The residue to notice first at this site is a glutamate. It sits beside a histidine on a helix of the target, a peptide deformylase, in the metal-binding motif of an enzyme family that trims the formyl group from new proteins.

Target sequence: MKNPPTGRSGDHFGAGPGLQLRLYPDAVLRTISNPIERFDSWLLDLRADMLALMRAHEGIGLAAPQVGIAQRLFVAEIHGRSVCLVNPEIAARAGSDRMLEGCLSLPGVQVDIERDRQVEVQGYDAYGRRRRHCVKGLWARVVQHEIDHLNGVLICDKAHQSI

Starting binder, an 88-residue minibinder: IRIFFPEAYRLARSFFARLRRGSRKDRKEIIEELLRELAAIATDPEDFRRMRRFASLYFDEVFDDFFENYFLNGSSFFFELLRRRARQ

Computed backbone of the complex, before any changes:
């Protein structure tokens, strides 16, 4: 008896895209991500795929290296508001706050991390439009966490009691 | 980034619209209801403190400093607020 064909058409309508979450110690998580120069349909698809994967894993932020793509973008969603920021850079920072963080790429790891309470971040949306955001609280924390991923930095690097 | 308290996240999300649309008077009662719900799911006092801190960052755009302190310092700040109101 032949195996039935895998259900590609059914999976397409009922499942998200084929991106896979990359887990520590996958080398891509340590790669310094490259700037994005082309704002095309591939980038729009990547944004959509990353948002879907992030939601499926109950995350509130996800960086492209976490899906195996060493390119400088991240997605985030808080309060039902989603963001995709391309080539993000922190232009200013203020304050300090400490909170327990987890990472989708480090299952079971929790680290108490001090970050700036407020940041000004700039970059581009997925359509290539310039964006500038002044954010505080949870947004500021997410922005800093995801930019660390783009620089190959993981929360385990910031543990006050571990190497 | 993953937030450590997924049930607290879902609970905070369910209260967000009420907190955003509520008057300042209503917000106090909504916050107290949320605090009771978080206390009901917390496994110990440290969990409760961590859940409150997480939720306060989630509500950053709707909390001023007064409501943030009220929320974060639940039992002791709540009692302090009651004492201040009693003296007015």
């Amino acid at each position: 008896m032949k195996n039935p064909p895998t259900g590609r058409s059914g999976d397409h309508f009922g499942a998200g895209p084929g991106l896979q979450l990359r887990l520590y110690p996958d080398a891509v998580l340590r790669t310094i991500s490259n700037p994005i120069e082309r704002f095309d349909s591939w980038l729009l698809d990547l944004r959509a795929d990353m948002l879907a994967l992030m939601r499926a894993h109950e995350g509130i932020g996800l960086a492209a290296p976490q899906v195996g793509i060493a390119q400088r973008l991240f997605v985030a969603e808080i309060h039902g508001r989603s963001v995709c920021l391309v080539n993000p850079e922190i232009a200013a920072r203020a304050g300090s706050d400490r909170m327990l963080e987890g990472c989708l790429s480090l299952p079971g790891v929790q680290v108490d991390i001090e970050r700036d309470r407020q940041v000004e971040v700039q970059g581009y949306d997925a359509y290539g439009r310039r964006r500038r955001h002044c954010v505080k609280g949870l947004w500021a924390r997410v922005v800093q966490h995801e930019i660390d991923h783009l620089n190959g930095v993981l929360i385990c690097d910031k543990a006050h009691q571990s190497i | 980034i993953r937030i450590f308290f997924p049930e607290a996240y879902r609970l905070a999300r369910s209260f967000f619209a009420r907190l955003r649309r509520g008057s300042r008077k209503d917000r106090k009662e909504i916050i107290e209801e949320l605090l009771r719900e978080l206390a009901a799911i917390a496994t110990d006092p440290e969990d409760f403190r961590r859940m409150r801190r997480f939720a306060s960052l989630y509500f950053d755009e709707v909390f001023d400093d007064f409501f943030e302190n009220y929320f974060l310092n639940g039992s002791s700040f709540f009692f302090e607020l009651l004492r201040r109101r009693a003296r007015q």

That glutamate is E146 and its neighbour is H145. Around them lie greasy residues (I60, M99, L100, L138), several positive ones (R81, R98, R117, R141) and a few acids (E58, D97, E101, D112). Every structure and ranking below is a computer prediction, and nothing here has been measured in a laboratory. Each candidate is compared with the parent, the best design so far.

Candidate 1: R2E and I3P

Q: Both mutations fall in the binder's leading loop. The model cannot place the starting design on the target with confidence, so no contacts can be given for R2 or I3. Is the binder predicted to bind better with R2E and I3P?

A: No, worse is the prediction. The new residues have no reliable placement either, so the contacts cannot say why. The parent stays as it was.

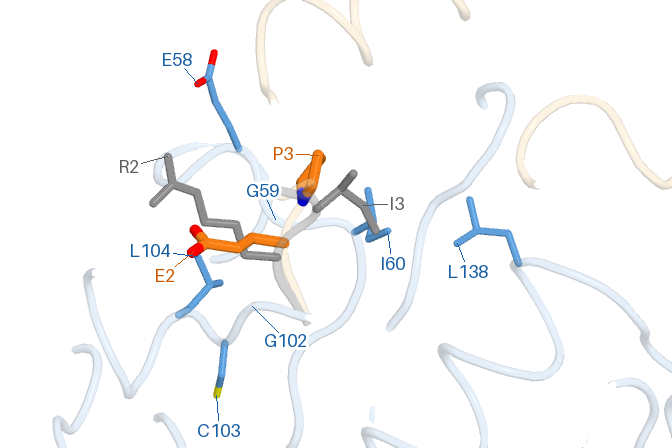
Close-up of R2E and I3P, old side chains gray, new ones orange and target residues blue, including I60, C103 and L138. Each close-up shows one of several predicted models, with close polar atoms joined by dashes; only those that persist from model to model count as bonds in the text.

Candidate 2: L57E and E68R

Q: L57 is on the binder's helix 3 and E68 on helix 4, and neither has a dependable contact in the parent. Before this goes on the order sheet, are L57E and E68R expected to hurt binding?

A: No, the predicted effect is essentially neutral. One mutation adds a negative charge and the other swaps negative for positive, but without a trusted pose neither can be matched to a target residue. The parent is kept.

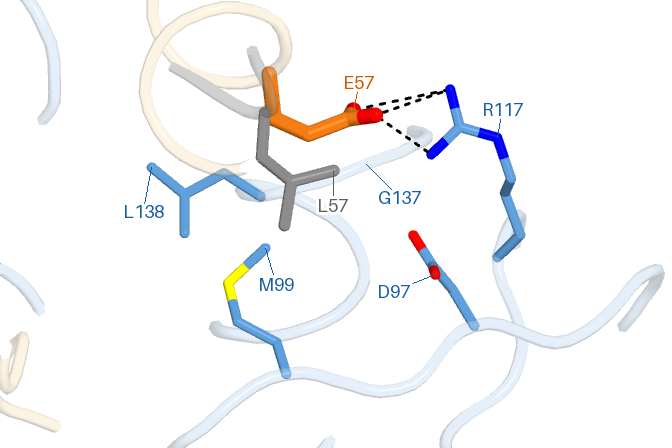
Close-up of L57E, with target residues D97, M99, R117, G137 and L138.

Candidate 3: R10E and R50Y

Q: R10 lies on helix 1 and R50 on helix 3, again with no reliable contacts to report. How should R10E with R50Y be ranked against the parent in predicted binding?

A: Level with it. The pose is still uncertain, so this says little about either position. Neither mutation is carried forward.

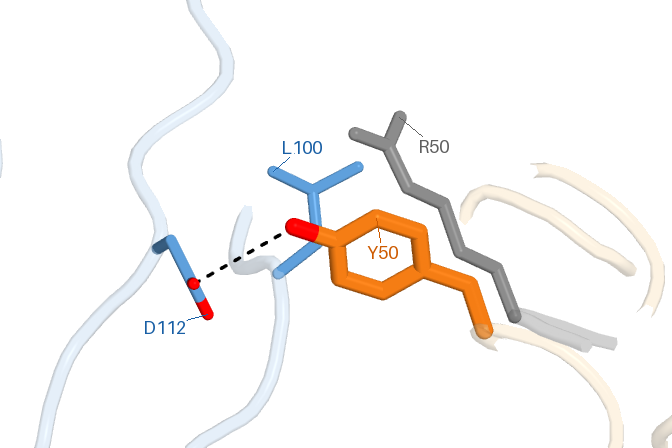
Close-up of R50Y, with target residues L100 and D112.

Candidate 4: I1M, F4A and V62I

Q: I1 and F4 are in the leading loop and V62 is on helix 3. None has a dependable contact in the parent. Could I trouble you to say whether I1M, F4A and V62I make a better or a worse binder, by prediction?

A: A far better one, and all three mutations are carried forward. The model now places the binder confidently. M1 pairs backbone to backbone with I60 and G61, hydrogen-bonds through its backbone to E146, and packs against I60, E101, R141, V142 and H145. A4 packs on L100 and Q110, with a backbone hydrogen bond to Q110. I62 has no lasting contact with the target. Perhaps the small A4 lets the loop settle where a bulky ring would crowd it, but the three mutations are not separated.

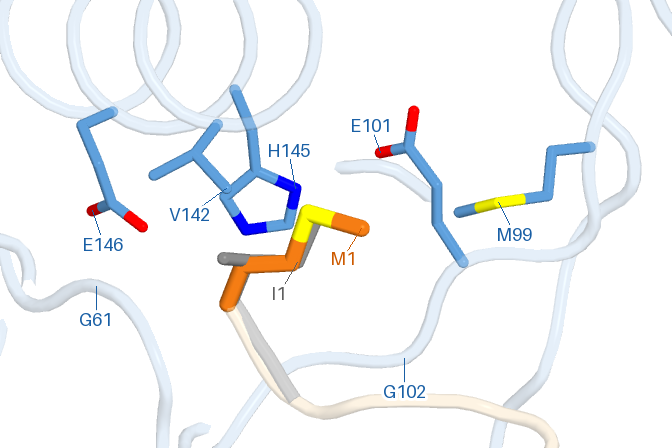
Close-up of I1M, with target residues including G61, E101, V142, H145 and E146.

Candidate 5: A17D

Q: A17, on helix 1, has no lasting contact with the target. Is A17D predicted to damage the interface?

A: No, binding is predicted to hold at about the same level. D17 only grazes H79. Nearby, Y58 trades its backbone hydrogen bond to H79 for one from its side chain. So slight a contact probably counts for little. The parent stays.

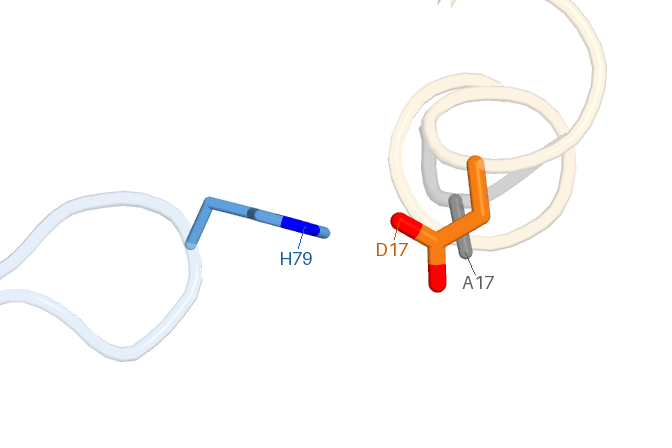
Close-up of A17D, with target residue H79.

Candidate 6: M1Y, R50K and E61L

Q: M1 holds the I60, G61 and E146 region as described above. R50 lightly touches L100. E61, on helix 3, hydrogen-bonds and packs against H79 and forms a salt bridge with R81. Does the model expect better binding with M1Y, R50K and E61L?

A: No, worse. Y1 keeps M1's contacts and adds G61, while K50 loses its light touch. L61 has no charge to offer R81 and merely grazes K136. The lost charge pairing may contribute, but the mutations came together. The parent is unchanged.

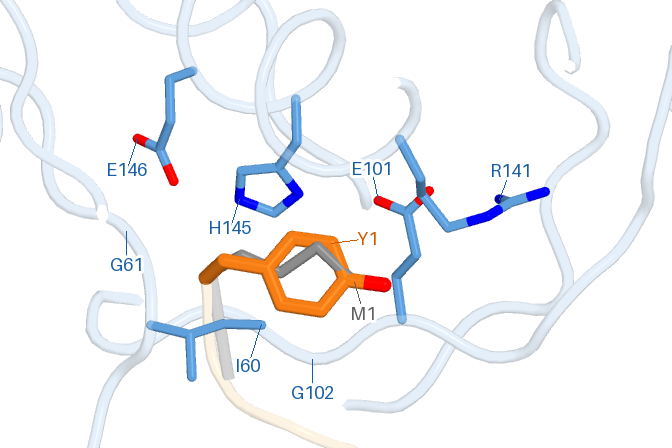
Close-up of M1Y, with target residues including I60, G61, E101, H145 and E146.

Candidate 7: A4Y and L57K

Q: A4 packs on L100 and Q110 and hydrogen-bonds to Q110 through its backbone. L57 packs on D97, M99 and G137 and pairs backbone to backbone with L138. Before ordering, would A4Y and L57K be expected to hurt binding?

A: Yes, the prediction is far worse, and the confident placement disappears. A large ring at 4 or a charge in the greasy spot at 57 could each be responsible; this candidate cannot tell them apart. Neither is kept.

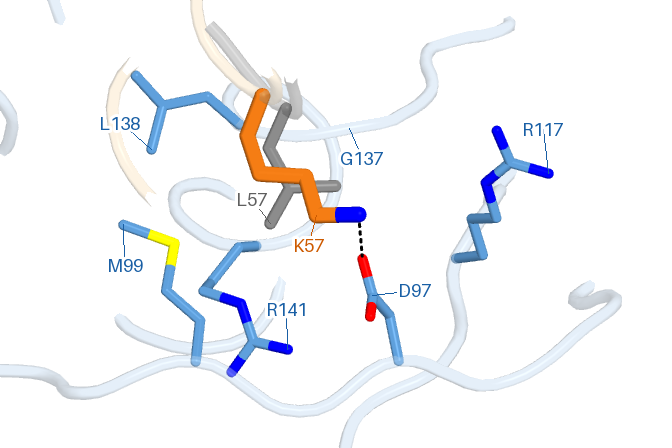
Close-up of L57K, with target residues including D97, M99, G137, L138 and R141.

Candidate 8: Y58F

Q: Y58, on helix 3, packs on I78, H79 and L138, and its backbone hydrogen-bonds to H79. How should Y58F rank against the parent in predicted binding?

A: Above it, so F58 joins the parent. The ring keeps all three packing partners, though the backbone hydrogen bond is lost. Y9 now hydrogen-bonds to the backbone of H79, and R13 hydrogen-bonds to and packs on H79. The likely reason is that a fully greasy ring suits this spot, where the tyrosine's hydroxyl had no target partner. As the only mutation, it earns the credit.

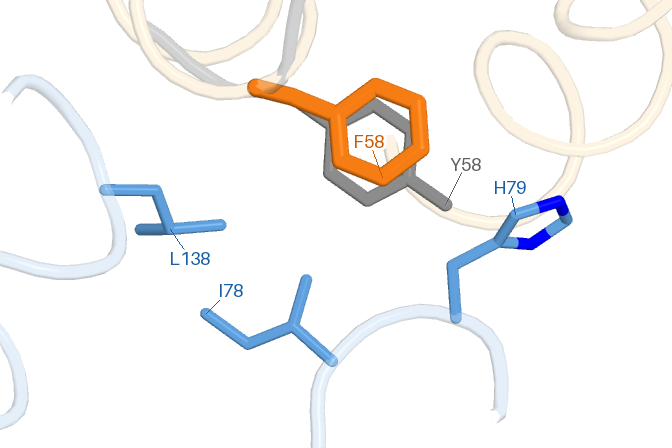
Close-up of Y58F, with target residues I78, H79 and L138.

Candidate 9: A4I and L57H

Q: A4 still packs on L100 and Q110, with its backbone bond to Q110. L57 packs on D97, M99, G137 and L138 and pairs with L138's backbone. Could I ask whether A4I and L57H are predicted to make a better or a worse binder?

A: A worse one. H57 keeps every one of L57's contacts. I4 reaches more residues, adding E101 and G102, but loses the backbone bond to Q110, and Y9 no longer packs on I60. The bulkier I4 may be shifting the loop, though H57 is not cleared. The parent stays.

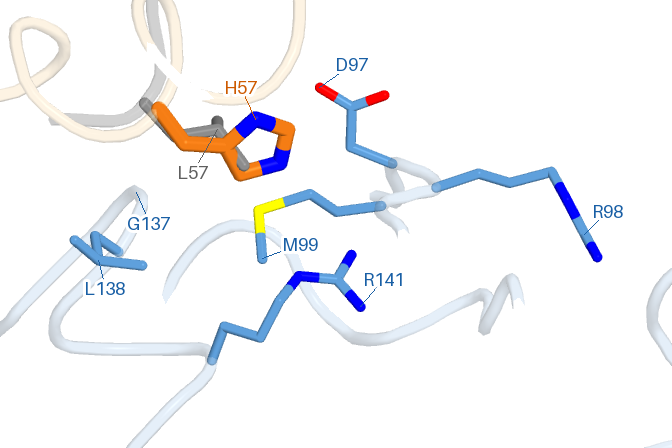
Close-up of L57H, with target residues including D97, M99, G137, L138 and R141.

Candidate 10: F16Y and R50H

Q: F16, on helix 1, packs on H79, and R50 lightly touches L100. Would F16Y and R50H be predicted to damage the interface?

A: No, they are predicted to improve binding, and both are carried forward. Y16 still packs on H79, while H50 packs on L100 and D112. R10 gains a salt bridge with E58 and F58 regains its backbone bond to H79, whereas Y9 and R13 lose their contacts with H79. The flat ring of H50 may suit L100 better than a long charged chain, but the pair was not split.

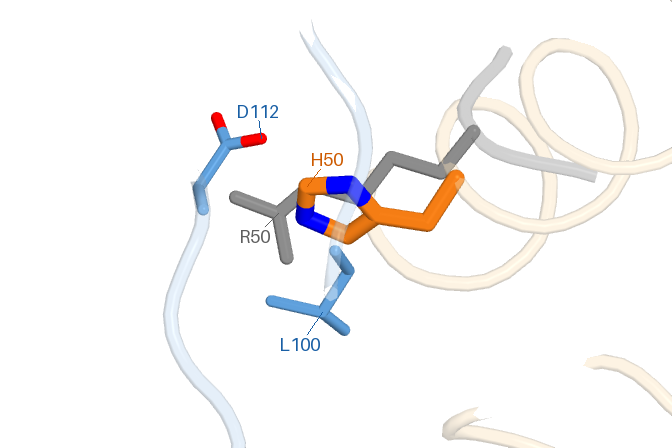
Close-up of R50H, with target residues L100 and D112.

Candidate 11: Y16N and E68W

Q: Y16 packs on H79, and E68 forms a salt bridge with R117. Is binding predicted to be better with Y16N and E68W?

A: No, worse. N16 packs on H79 and adds a hydrogen bond, but W68 has no lasting contact. D65 takes over the pairing with R117 and F59 packs on H79, while D60 loses K136 and E61 loses R81. Fewer charge pairs may explain the drop, without showing which mutation matters. The parent is kept.

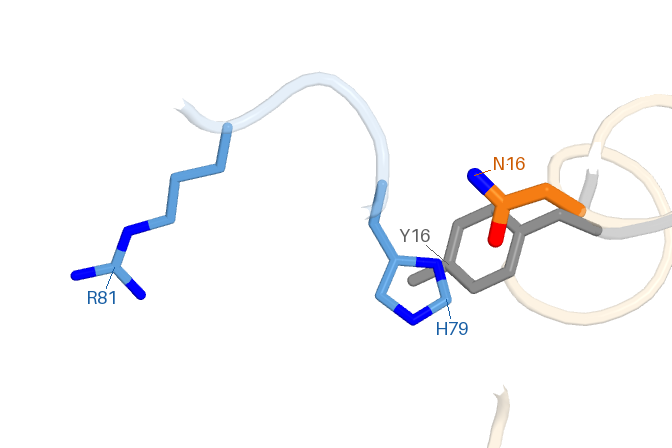
Close-up of Y16N, with target residues H79 and R81.

Candidate 12: I3F and E61T

Q: I3 packs on I60, and E61 forms a salt bridge with R81. Before this one is ordered, should I3F and E61T be expected to hurt binding?

A: No, the prediction is about neutral. F3 grazes I60, M99 and L100, and T61 swaps the salt bridge for a hydrogen bond to H79. Y9 and R10 now pack on E58 and F54 on I60, but M1 loses I60, H50 loses D112 and L57 loses D97. Gains and losses seem to offset each other. Neither mutation is kept.

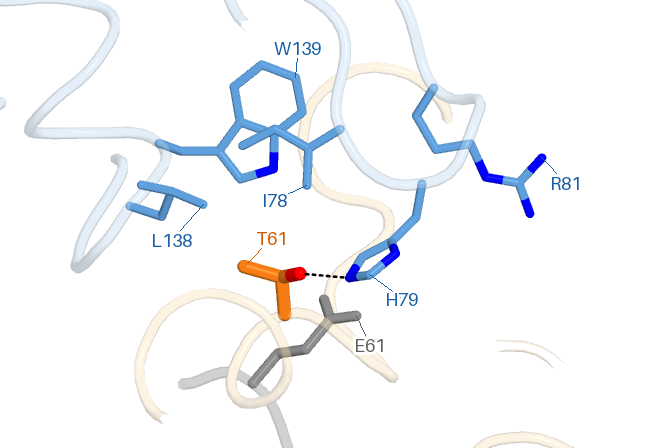
Close-up of E61T, with target residues including I78, H79, R81 and L138.

Candidate 13: A4Q, R53W and F58T

Q: A4 packs on L100 and Q110, with its backbone bond to Q110. R53, on helix 3, packs on R98. F58 packs on I78, H79 and L138, with a backbone bond to H79. How should A4Q, R53W and F58T be ranked against the parent, by prediction?

A: Far below it, with no dependable pose left. T58 is smaller and more polar than the ring it replaces, which may matter, but three changes at once leave the cause open. The parent stays.

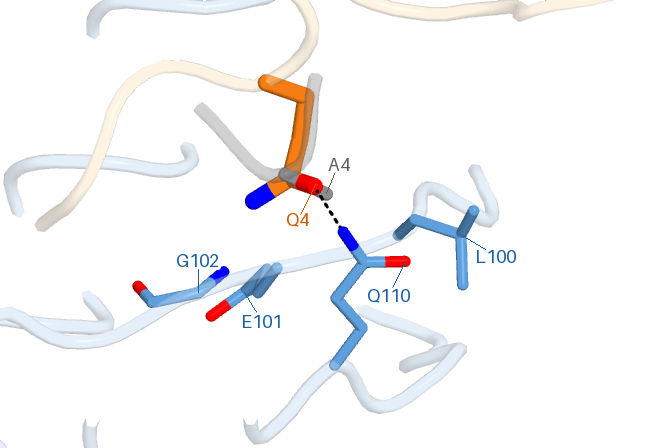
Close-up of A4Q, with target residues L100, E101, G102 and Q110.

Candidate 14: F54L

Q: F54, on helix 3, packs on M99. Does F54L turn this into a better or a worse binder, as far as the model can tell?

A: Neither; predicted binding is comparable. L54 packs on M99 and also L138. Y9 and R13 regain H79 and R53 pairs with D112, while R10 loses E58, H50 loses D112 and F58 loses its backbone bond. Both side chains are greasy, which probably explains the tie. F54 remains.

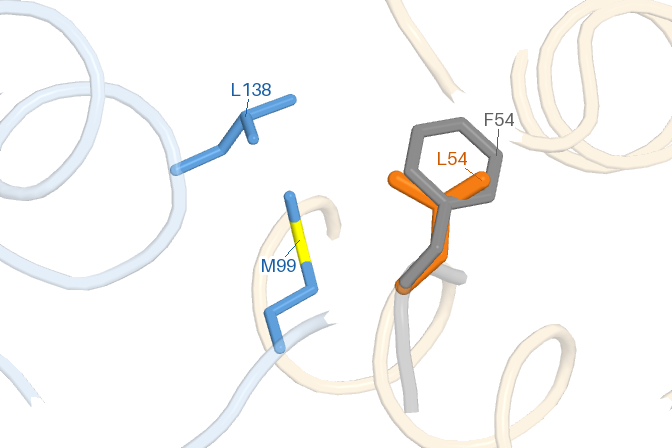
Close-up of F54L, with target residues M99 and L138.

Candidate 15: R13S and G74V

Q: Neither R13, on helix 1, nor G74, on helix 4, has a lasting target contact in the parent. Are R13S and G74V predicted to weaken the interface?

A: No, they are predicted to strengthen it, and both are carried forward. S13 just grazes H79 and V74 touches nothing steadily. Y9 hydrogen-bonds to the backbone of H79 and D60 to that of G137, while F58 loses its backbone bond and the D60–K136 and E61–R81 salt bridges go. These contacts do not clearly explain the gain.

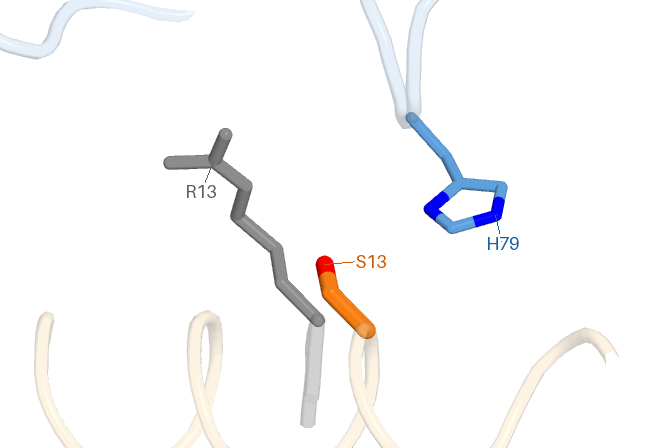
Close-up of R13S, with target residue H79.

Candidate 16: I3Q and F58A

Q: I3 packs on I60 and L138, and F58 on I78, H79 and L138. Is the binder predicted to do better with I3Q and F58A?

A: No, far worse. Q3 hydrogen-bonds to the backbone of E58, and A58 keeps only a backbone bond to H79. F54 picks up L138, L57 loses R141, and R20 ends up near the like-charged R81. The loss of greasy surface at both positions is a plausible cause, but their shares are unknown. The parent stays.

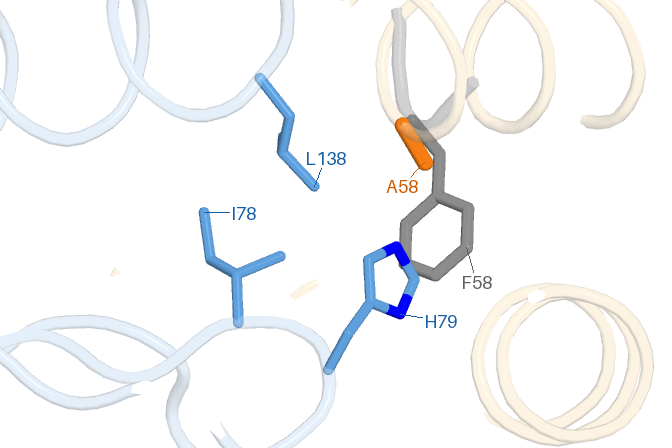
Close-up of F58A, with target residues I78, H79 and L138.

Candidate 17: I3V, F54L and L57Q

Q: I3 packs on I60 and L138, and F54 on M99. L57 packs on D97, M99, G137, L138 and R141 and pairs with L138's backbone. Before ordering, would I3V, F54L and L57Q be expected to hurt binding?

A: No, they are predicted to be about neutral. V3 keeps I60 but loses L138, which L54 and Y9 now reach. Q57 keeps its backbone pairing and most of its packing, and hydrogen-bonds to R141 and the backbone of R98. Those new polar contacts may offset what is lost. None of the three is kept.

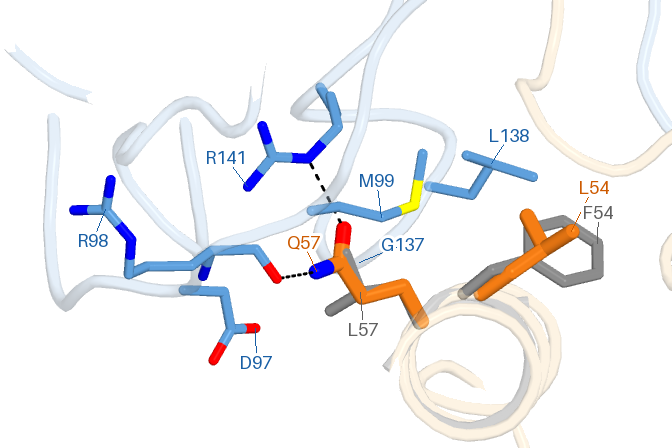
Close-up of L57Q and F54L, with target residues including D97, M99, L138 and R141.

The design that leads

Q: Which design is predicted to be best overall?

A: Candidate 15, ranked far above the start and placed with confidence by the model. It carries I1M, F4A, R13S, F16Y, R50H, Y58F, V62I and G74V.

Final sequence: MRIAFPEAYRLASSFYARLRRGSRKDRKEIIEELLRELAAIATDPEDFRHMRRFASLFFDEIFDDFFENYFLNVSSFFFELLRRRARQ

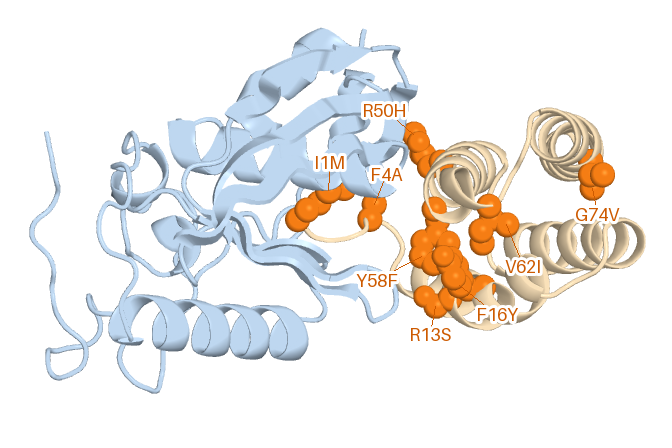
The whole final complex, target pale blue and binder pale orange, with the side chains that differ from the start as orange spheres.

What this target wants

Q: What do the predictions favor in a binder for this site?

A: They favor a leading loop that pairs through its backbone with I60, G61 and G102, with M1 beside H145 and E146. Position 4 seems to want a small side chain: Y, I and Q there all ranked lower, though always alongside other mutations. Position 3 favors a greasy residue facing I60.

On helix 3, position 58 favors a greasy aromatic ring against I78, H79 and L138. Y58F is the clearest lesson, because it was tested alone; A and T appeared only in mixed candidates that fell far behind. Position 54 accepts F or L against M99. Position 57 suits L, and Q was tolerated in company, while the candidate with K lost its pose. H50 looks favorable against L100, and an aromatic at 16 against H79, both with less certainty.

Acids at 60 and 68 suit R117. The things to avoid are bulk at 4, loss of the ring at 58 and, more tentatively, a positive charge at 57 or close to R81.